Engineer: This site sets a mixed problem. Greasy patches sit among many lysines and arginines, with a few acids nearby, so a binder has to cover the grease and still put the right charge opposite each charged residue. The target is a DUF2778 domain-containing protein from Bacteria, and the binder is a 93-residue helical minibinder.
Target sequence: MPITGTGWEMHIIRTKEQRRSSDGKRRTVGTYQVFHDGQKQTGPGLSGMVAETRGPGDNSEPGNNRRVEAGRYPLATQDGVKYVTFGYKDSDSVSAKPRPGLELLKTGNRSEILVHPGIGFLSSIGCINPCTSLPNAEEMIDFAPSRRRVIALIEDLKSFVGTDFPSKNGRKIPNAFVVIEGEPTFP
Starting binder sequence: SSSSENETDEEYLARQARRRAKRRAEAAAGGRMTPNDEHFLIEVLEMMLNNPNPQERADYQKAARSEMAEFGQPTDLTLAQFRRLLRRLERRQ

Structure prediction before any mutation:
């Protein structure tokens, strides 16, 4: 639940659900902060906000459009059609594919829960979108800054893990975790 | 009873590789828009239609057309037609 102080840890704290009044859409917003063996990292893109879909956290059913449960999730390089850890398109354009991503492991009956770039109010039915400021439900996620944050996370993770970082997509990353603390304070 | 509770990470990743290979073969035979694809398109359309910055609107418009083309849908829609599409997609979910 809290970070352990061991390994590369992207610590996510959920703060609240935002409800957009125009259509009733909801998103979970929170913060993220990268730690190396318990040491807070202050480099660009290694802290910020995250968006996820609505709660409660629920790993029990594929496609349920719920945020993942609180937990400490190992990571893998992503080998998707639209998201990859190696070989993403070198462009900030929304149309440039594939896009950068990382995969969470140990998500129960859910699969392909990723850290990937966000766009708009929420581009997730279970994934985690790093972004800049989301002070209220009217703020939209800009793709390019979100994409750059995902890349910053990948590059920092490569640097931390070093030569043990996989050379291919679809491989477990040793000593690397997304740590999600609790449910949001305000529904 | 969940089989994922006893699955190693290596077994999970192997299973996902098989699922991806199957999906790639199905896409080559004719792709359908998944819920994730619809969600992404909805947000792209919203950014395109509501963004006051003309340069950013153009990029999102290109992205919307790219998504439509990927699934064999018309790409030469007017802004009014895109707005109707957005409303239709939002009603579905």
């Amino acid at each position: 639940m809290p970070i352990t102080g061991t390994g590369w840890e992207m610590h996510i704290i959920r703060t609240k659900e935002q409800r957009r009044s125009s259509d009733g859409k909801r998103r979970t917003v929170g913060t993220y902060q990268v730690f190396h063996d318990g040491q807070k990292q202050t480099g660009p893109g290694l802290s910020g906000m995250v968006a996820e879909t609505r709660g409660p956290g629920d790993n029990s059913e594929p496609g349920n459009n719920r945020r993942v449960e609180a937990g400490r999730y190992p990571l893998a390089t992503q080998d998707g059609v639209k998201y990859v850890t190696f070989g993403y398109k070198d462009s900030d354009s929304v149309s440039a594919k594939p896009r950068p991503g990382l995969e969470l492991l140990k998500t129960g009956n859910r699969s392909e829960i990723l850290v990937h770039p966000g766009i708009g109010f929420l581009s997730s039915i279970g994934c985690i979108n790093p972004c800049t400021s989301l002070p209220n439900a009217e703020e939209m996620i800009d793709f390019a800054p979100s994409r750059r944050r995902v890349i910053a996370l990948i590059e920092d993770l490569k640097s931390f893990v070093g030569t043990d970082f996989p050379s291919k997509n679809g491989r477990k990353i040793p000593n690397a975790f997304v740590v999600i603390e609790g449910e949001p304070t305000f529904p | 009873s969940s089989s994922s509770e006893n699955e190693t990470d290596e077994e999970y990743l192997a299973r996902q590789a098989r699922r991806r290979a199957k999906r790639r073969a199905e896409a080559a035979a004719g792709g359908r828009m998944t819920p994730n694809d619809e969600h992404f398109l909805i947000e792209v359309l919203e950014m395109m239609l509501n963004n006051p910055n003309p340069q950013e609107r153009a990029d999102y418009q290109k992205a919307a057309r790219s998504e439509m083309a990927e699934f064999g849908q018309p790409t030469d829609l007017t802004l009014a037609q895109f707005r109707r599409l957005l409303r239709r997609l939002e009603r579905r979910q």
What holds the two together at the outset?

Analyst: Everything here is computed, not measured: the structures are models, and the binding effects are predictions made from those modelled interfaces. In the starting model, helix 1 of the binder sets D9 against the target's K106 and K172, and L13 against its A76 and L105. Helix 2 lays F40 and M47 over target I119. Helix 3 brings E67 and E70 to target K82 and K97, with Y60 and A63 against V94. This start is the first current lead, and a design replaces the lead only if it is predicted to bind better.

Engineer: Take R19Y with F40V. R19, on helix 1, only grazes target S111; F40, on helix 2, packs against target R99 and I119. Claim: this variant and the current lead are predicted to bind about equally. True or false?

Analyst: False; the variant is predicted to bind worse, and the start remains the lead. Y19 now rests on target E112, but V40 has only slight contact with R99 and I119. Valine is smaller than phenylalanine, so lost packing is a likely reason, though the pair isn't separated.

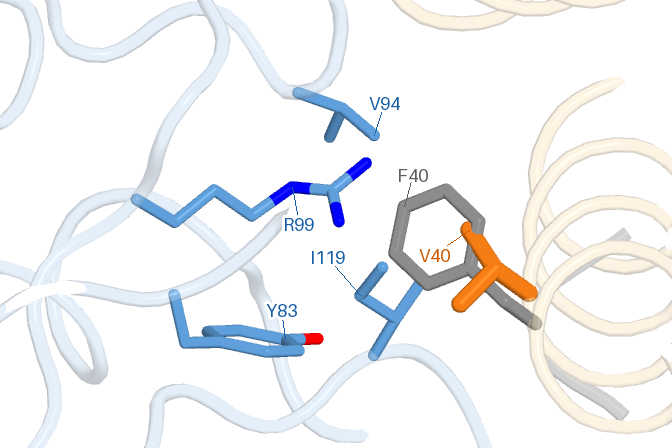
F40V beside target Y83, V94, R99 and I119, with the old side chain in gray, the new one in orange and the target's residues in blue. Each close-up shows one of several predicted models, with close polar atoms joined by dashes; the text counts only contacts that most of the models share.

Engineer: Next, I42A and V44F, both on helix 2. I42 lightly touches target K25, and V44 does the same with V94 and I119. Do these mutations help or hurt predicted binding?

Analyst: They hurt, so the lead is unchanged. A42 has no steady contact, while F44 packs against V94 and I119. Around it, the binder's F40 leaves R99 for Y83, H116 and S123, and E43 loses its packing on I119 and G120. The larger ring may be disturbing its neighbours.

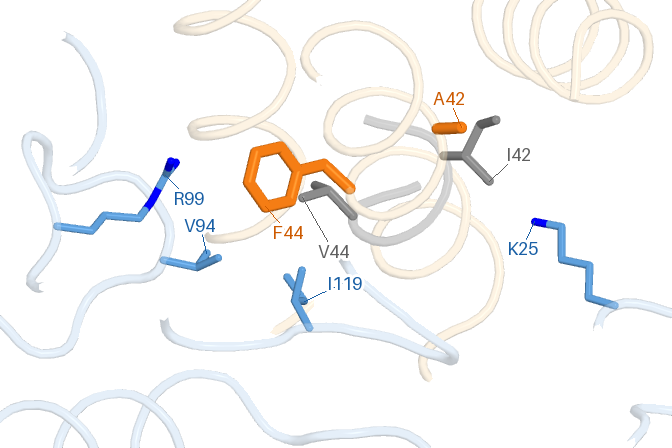
V44F and I42A beside target K25, V94, R99 and I119.

Engineer: Now R24M and A63I. R24, on helix 1, lies against target V81; A63, on helix 3, sits against V94 and S95. How would you characterise the predicted impact on the bound state?

Analyst: Strongly destabilised; the start is kept. M24 has only marginal contact with V81, and I63 holds V94 but not S95. The binder's R20 also loses its salt bridge with target E112. Isoleucine may be too bulky where alanine fits, but R24M could contribute.

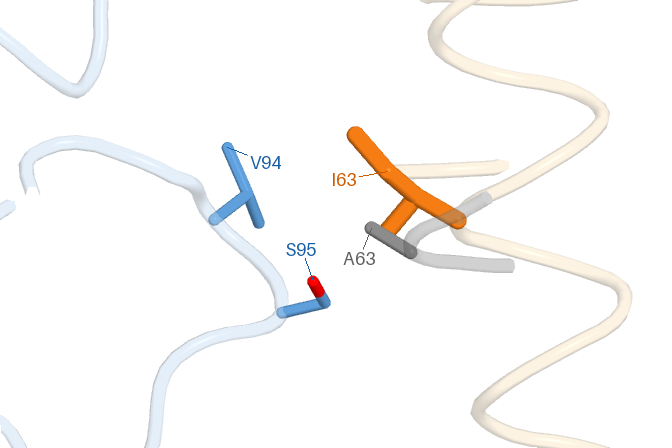
A63I beside target V94 and S95.

Engineer: E46D with A63L. On helix 2, E46 forms a salt bridge with the target's R20, packs against M140 and sits uncomfortably near D23. A63 still covers V94 and S95. I only have budget for variants predicted to improve binding. Does this qualify?

Analyst: It doesn't; predicted binding drops sharply, and the lead stands. D46 pairs with target K25 instead of R20, loses M140 and remains near D23. L63 keeps V94 but gives up S95. Aspartate's shorter side chain and leucine's extra bulk are both plausible causes.

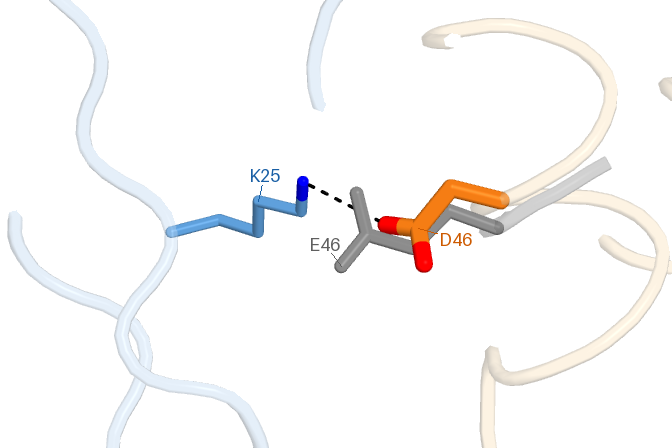
E46D beside target K25, with the old binder laid onto the new pose.

Engineer: D37E and E70R. D37, on helix 2, has a salt bridge with target K82; E70, on helix 3, has them with K82 and K97. With these mutations, would the binder be expected to hold the target more firmly?

Analyst: No, far less firmly by prediction, so nothing is carried forward. E37 hardly meets K82, and R70 now points positive charge at two lysines. Repulsion at position 70 is the likely main problem, since D37E at least preserves the charge.

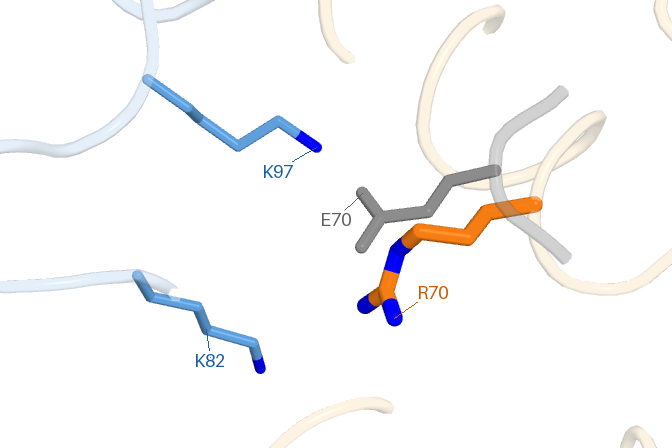
E70R beside target K82 and K97.

Engineer: H39Q with E43G, both on helix 2. H39 packs against target I125. E43 has a salt bridge with K25, a hydrogen bond to the backbone of F121, and packing along I119 to S123. Claim: the variant is predicted to bind about as well as the lead. True or false?

Analyst: False; the variant is predicted to bind better, and it becomes the current lead. Q39 touches S123 as well as I125, while G43 merely brushes I119 and G120. Nearby, the binder's F40 gains F143, E46 gains a hydrogen bond to the backbone of F121, and M47 gains D142. Those contacts may repay what E43 gave up, but the two mutations can't be credited separately.

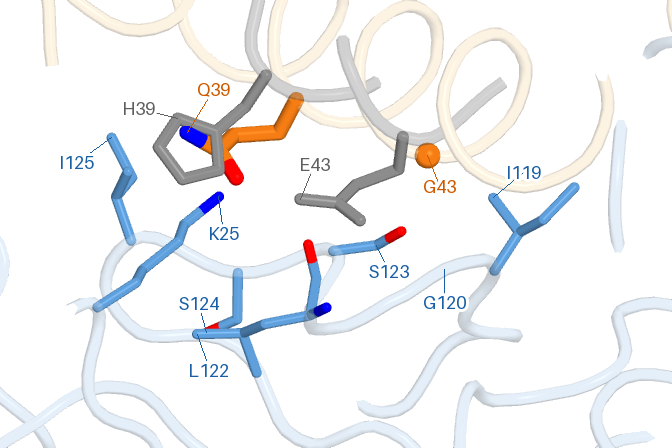
E43G and H39Q beside target K25, I119, G120, L122, S123, S124 and I125.

Engineer: On that lead, A63G and E70Q, both on helix 3. A63 packs against target V94 and S95, and E70 forms salt bridges with K82 and K97. Does the pair help or hurt in the predictions?

Analyst: Neither; predicted binding is about the same, and the lead stays. G63 has only faint contact with V94 and S95, while Q70 keeps a hydrogen bond to K97. Neutral glutamine loses the charge attraction but, unlike arginine, doesn't repel lysines.

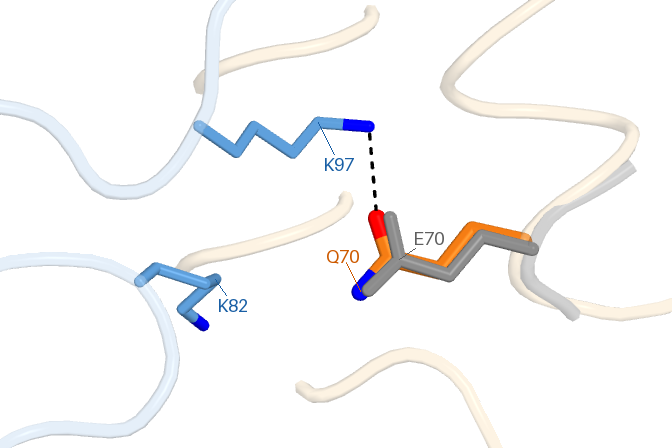
E70Q beside target K82 and K97.

Engineer: L13Y and E90G. L13, on helix 1, covers target A76, L105, G170, R171 and K172. E90, on helix 4, has a salt bridge with the target's R20 but lies near D23. What is the predicted impact on the bound state?

Analyst: It is destabilised, so the lead is retained. Y13 keeps G170 and R171 and gains a hydrogen bond to the backbone of K172, but loses A76 and L105. G90 has no steady contact. Lost greasy packing at 13 and a lost charge pair at 90 could each contribute.

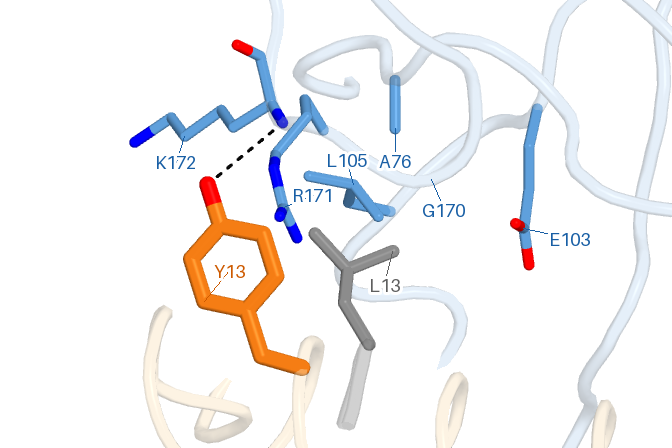
L13Y beside target A76, E103, L105, G170, R171 and K172.

Engineer: Q16H with A63L. Q16, on helix 1, has slight contact with target S111 and E112; A63 has its usual V94 and S95. Does this qualify for a budget reserved for predicted gains?

Analyst: It doesn't; predicted binding falls a long way, and the lead holds. H16 packs against S111, but L63 loses V94 and just skims S93 and S95. The binder's Y12 also leaves E103 and S111 for K106 and T107. Poor accommodation of leucine is a reasonable inference, though Q16H isn't cleared.

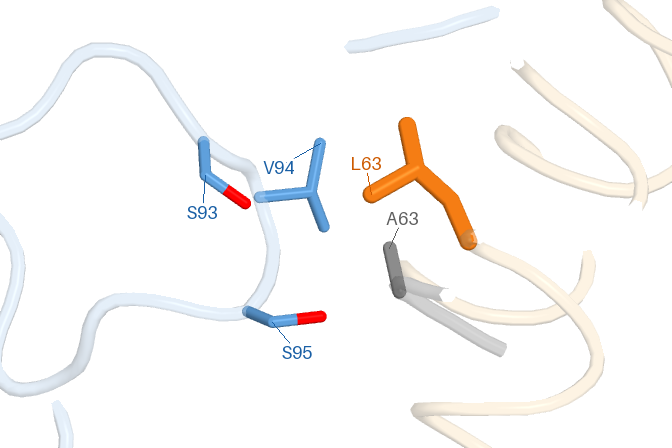
A63L beside target S93, V94 and S95.

Engineer: Q16R and R20V, both on helix 1. Q16 is still at the edge of S111 and E112, while the binder's R20 packs against target D79 and has a salt bridge with E112. Would this binder be expected to hold on more firmly?

Analyst: No, about as firmly as before, so the lead doesn't change. R16 forms salt bridges with target E103 and E112 and hydrogen bonds to Q78 and the backbone of D79. V20 packs against D79 and G80. The new arginine probably takes over the charge pairing that the old one provided.

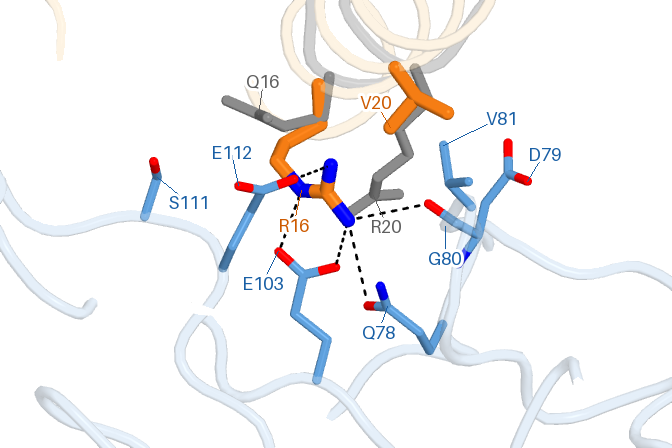
R20V and Q16R beside target Q78, D79, G80, V81, E103, S111 and E112.

Engineer: Q16R again, now with G43E. Q16 makes the same slight contacts, and G43 grazes target I119 and G120. Claim: predicted binding is about equal to the lead's. True or false?

Analyst: True, about equally; the lead stays. R16 pairs with E103, and E43 recovers its packing from I119 to S123 and its hydrogen bond to the backbone of F121. In exchange, the binder's F40 loses F143, E46 loses the F121 backbone and M47 loses D142. Gains and losses seem to offset.

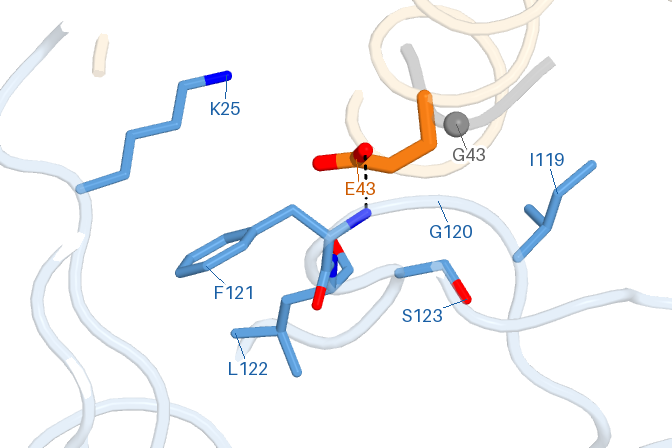
G43E beside target K25, I119, G120, F121, L122 and S123.

Engineer: R19Q and E90L. R19 skims target S111. E90 pairs with the target's R20 while sitting near the like charge of D23. Help or hurt, by prediction?

Analyst: They help, and this design becomes the current lead. Q19 has no steady contact, and L90 makes a hydrogen bond to K25 through its own backbone. Elsewhere, the binder's E10 reaches R171 and Q16 hydrogen-bonds to S111, while Y12 loses E103 and S111. Removing a negative charge near D23 may help, but it also gives up the pair with R20, so the contacts don't settle the cause.

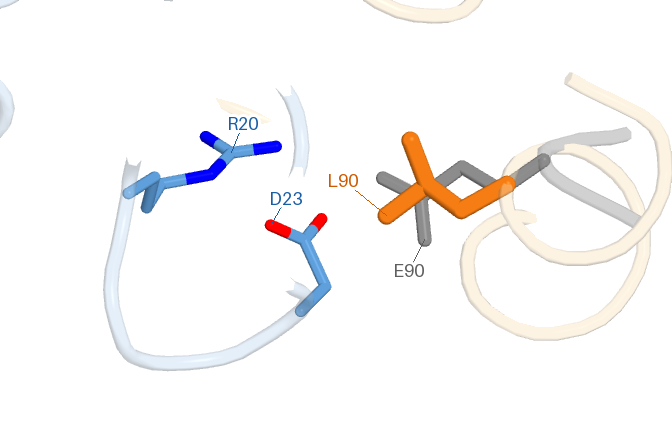
E90L beside target R20 and D23.

Engineer: Y12E with A63L. Y12, on helix 1, now packs only against target L105, and A63 covers V94 and S95. How does the predicted bound state respond?

Analyst: It is strongly destabilised, and the lead is kept. Yet E12 still lies against L105 and adds a salt bridge with K106, and L63 keeps both V94 and S95. The binder's E10 does lose R171, but these contacts don't explain so large a drop.

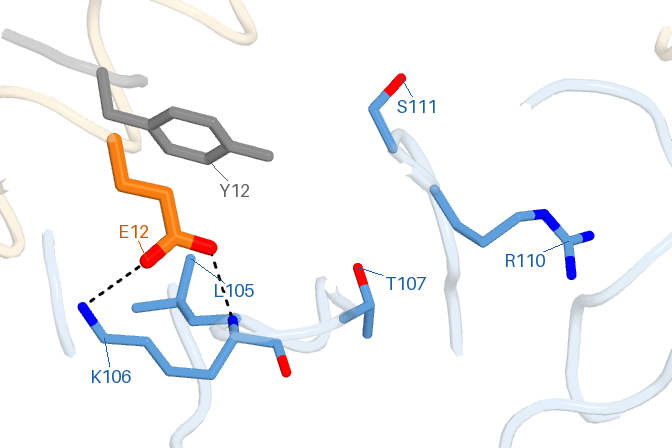
Y12E beside target L105, K106, T107, R110 and S111.

Engineer: S3A, again with A63L. S3 is in the loop before helix 1 and has no steady target contact; A63 is as before. Is this one worth the budget, going by predicted binding?

Analyst: It isn't; predicted binding goes down, and the lead stands. A3 also touches nothing steadily, while L63 loses V94 and has only weak contact with S93 and S95. With position 3 idle both before and after, leucine at 63 is the likelier cause.

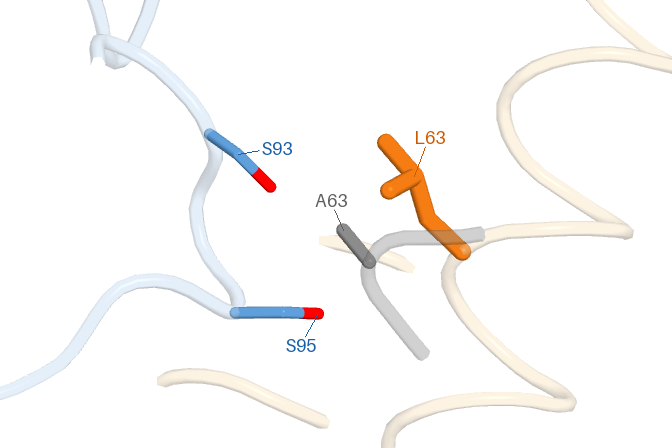
A63L beside target S93 and S95, with the old binder laid onto the new pose.

Engineer: Q16T and G43I. Q16 hydrogen-bonds to target S111, and G43 lightly touches I119 and G120. Would the binder be expected to grip more firmly?

Analyst: No, less firmly by prediction; the lead is unchanged. T16 has only marginal contact with S111 and E112. I43 packs against I119 and S123, but the binder's Q39 loses I125 and R24 loses K82. The added greasy contact apparently doesn't cover those losses.

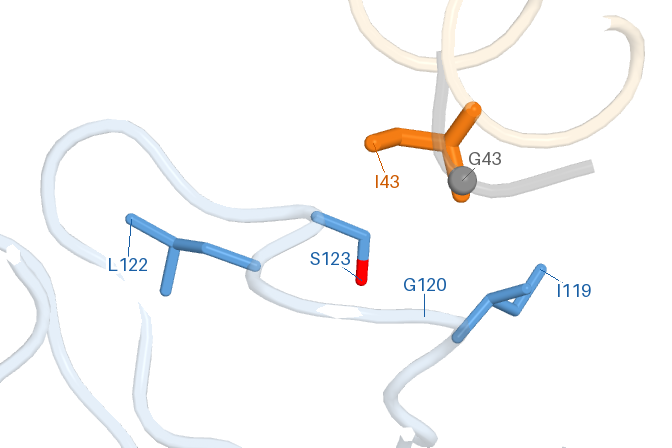
G43I beside target I119, G120, L122 and S123.

Engineer: G43E with M47H, both on helix 2. G43 is as just described, and M47 packs against target I119, G120, M140 and D142. Claim: predicted binding matches the lead's. True or false?

Analyst: False; the variant is predicted to bind far worse, so the lead remains. E43 packs against I119, G120 and L122 and hydrogen-bonds to the backbone of F121. H47 keeps only traces of G120 and M140. Glutamate at 43 was level in an earlier pair, so swapping greasy methionine for more polar histidine is the likelier cause.

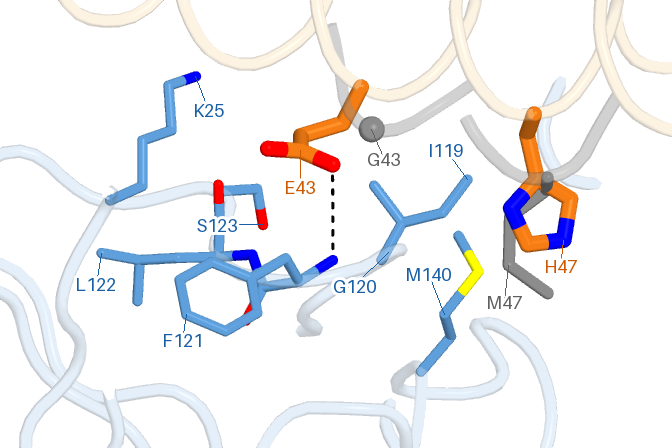
M47H and G43E beside target K25, I119, G120, F121, L122, S123 and M140.

Engineer: Y60H and L90I. Y60, on helix 3, packs against target V94 and I119; L90 has its backbone hydrogen bond to K25. Do they help or hurt predicted binding?

Analyst: Neither; it is about the same, and the lead is kept. H60 holds V94 but loses I119. I90 keeps the backbone hydrogen bond and adds packing on D23 and K25. A small loss and a small gain may balance.

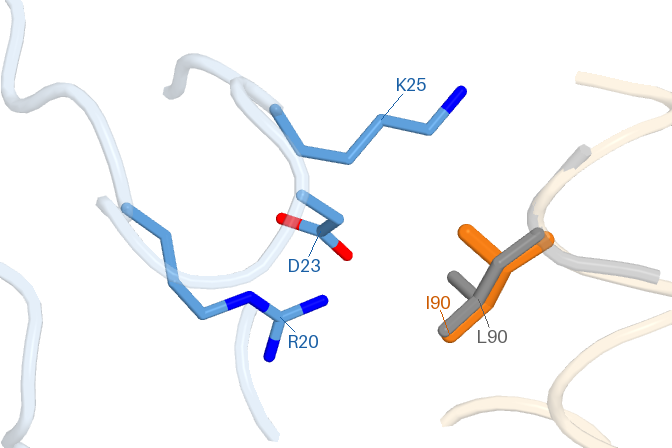
L90I beside target R20, D23 and K25.

Engineer: A63W with E67G, both on helix 3. A63 packs against target V94 and S95, while E67 forms salt bridges with K82, K97 and R99. What does the prediction say about the bound state?

Analyst: It is destabilised, and the lead survives. W63 still covers V94 and S95, but G67 has no steady contact. Losing a negative charge that faced three positive ones is a likely reason, and tryptophan's bulk may add to it.

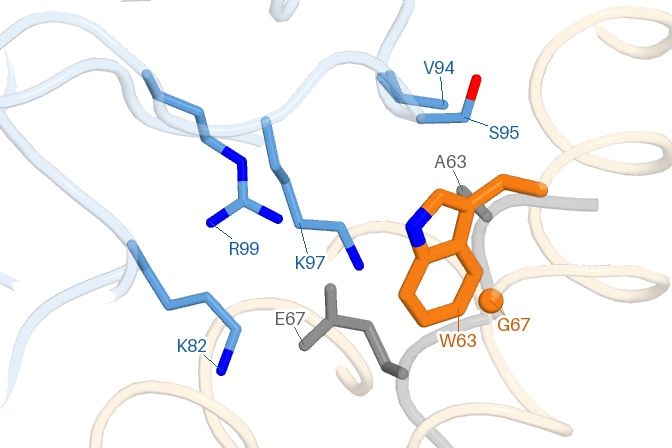
A63W and E67G beside target K82, V94, S95, K97 and R99.

Engineer: So which design finishes as the overall best?

Analyst: The one carrying H39Q, E43G, R19Q and E90L, which is predicted to bind better than the start. Whether it really binds is unknown.
Final binder sequence: SSSSENETDEEYLARQARQRAKRRAEAAAGGRMTPNDEQFLIGVLEMMLNNPNPQERADYQKAARSEMAEFGQPTDLTLAQFRRLLRRLLRRQ

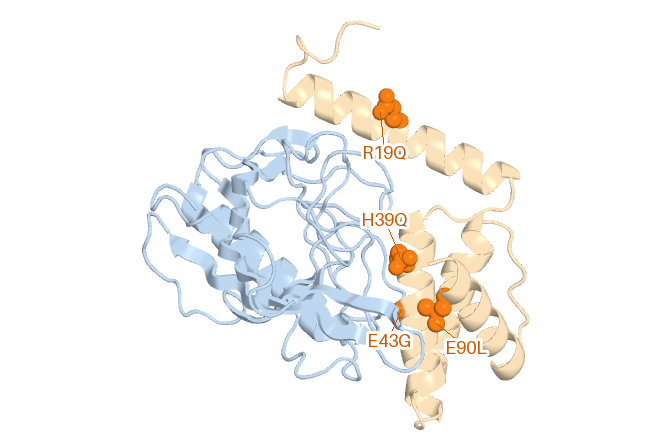
The whole final complex, with the target in pale blue, the binder in pale orange and the side chains that differ from the start as orange spheres.

Engineer: What does this target want from a binder?

Analyst: The predictions favor negative charge on helix 3 facing target K82, K97 and R99. E67 and E70 supply it; glutamine at 70 is tolerated in a pair, but arginine there is best avoided. Position 63, against V94 and S95, favors a small residue. Glycine is level in its pair, whereas every design with isoleucine, leucine or tryptophan there is predicted to be worse.

On helix 2, keep greasy side chains at F40 and M47 over I119, and keep E46 for the target's R20 and M140. Position 43 is looser: glycine and glutamate both appear in level or better designs, while isoleucine appears only in a weaker one.

On helix 1, L13 suits the greasy patch at A76 and L105, and D9 answers K106 and K172. An arginine at 16 or 20 can serve target E112. Keep Y12 too, though the reason is unclear. At position 90, leucine and isoleucine look acceptable and glycine doubtful. Most of these mutations were tested in pairs, so treat the lessons as leanings, firmest at position 63.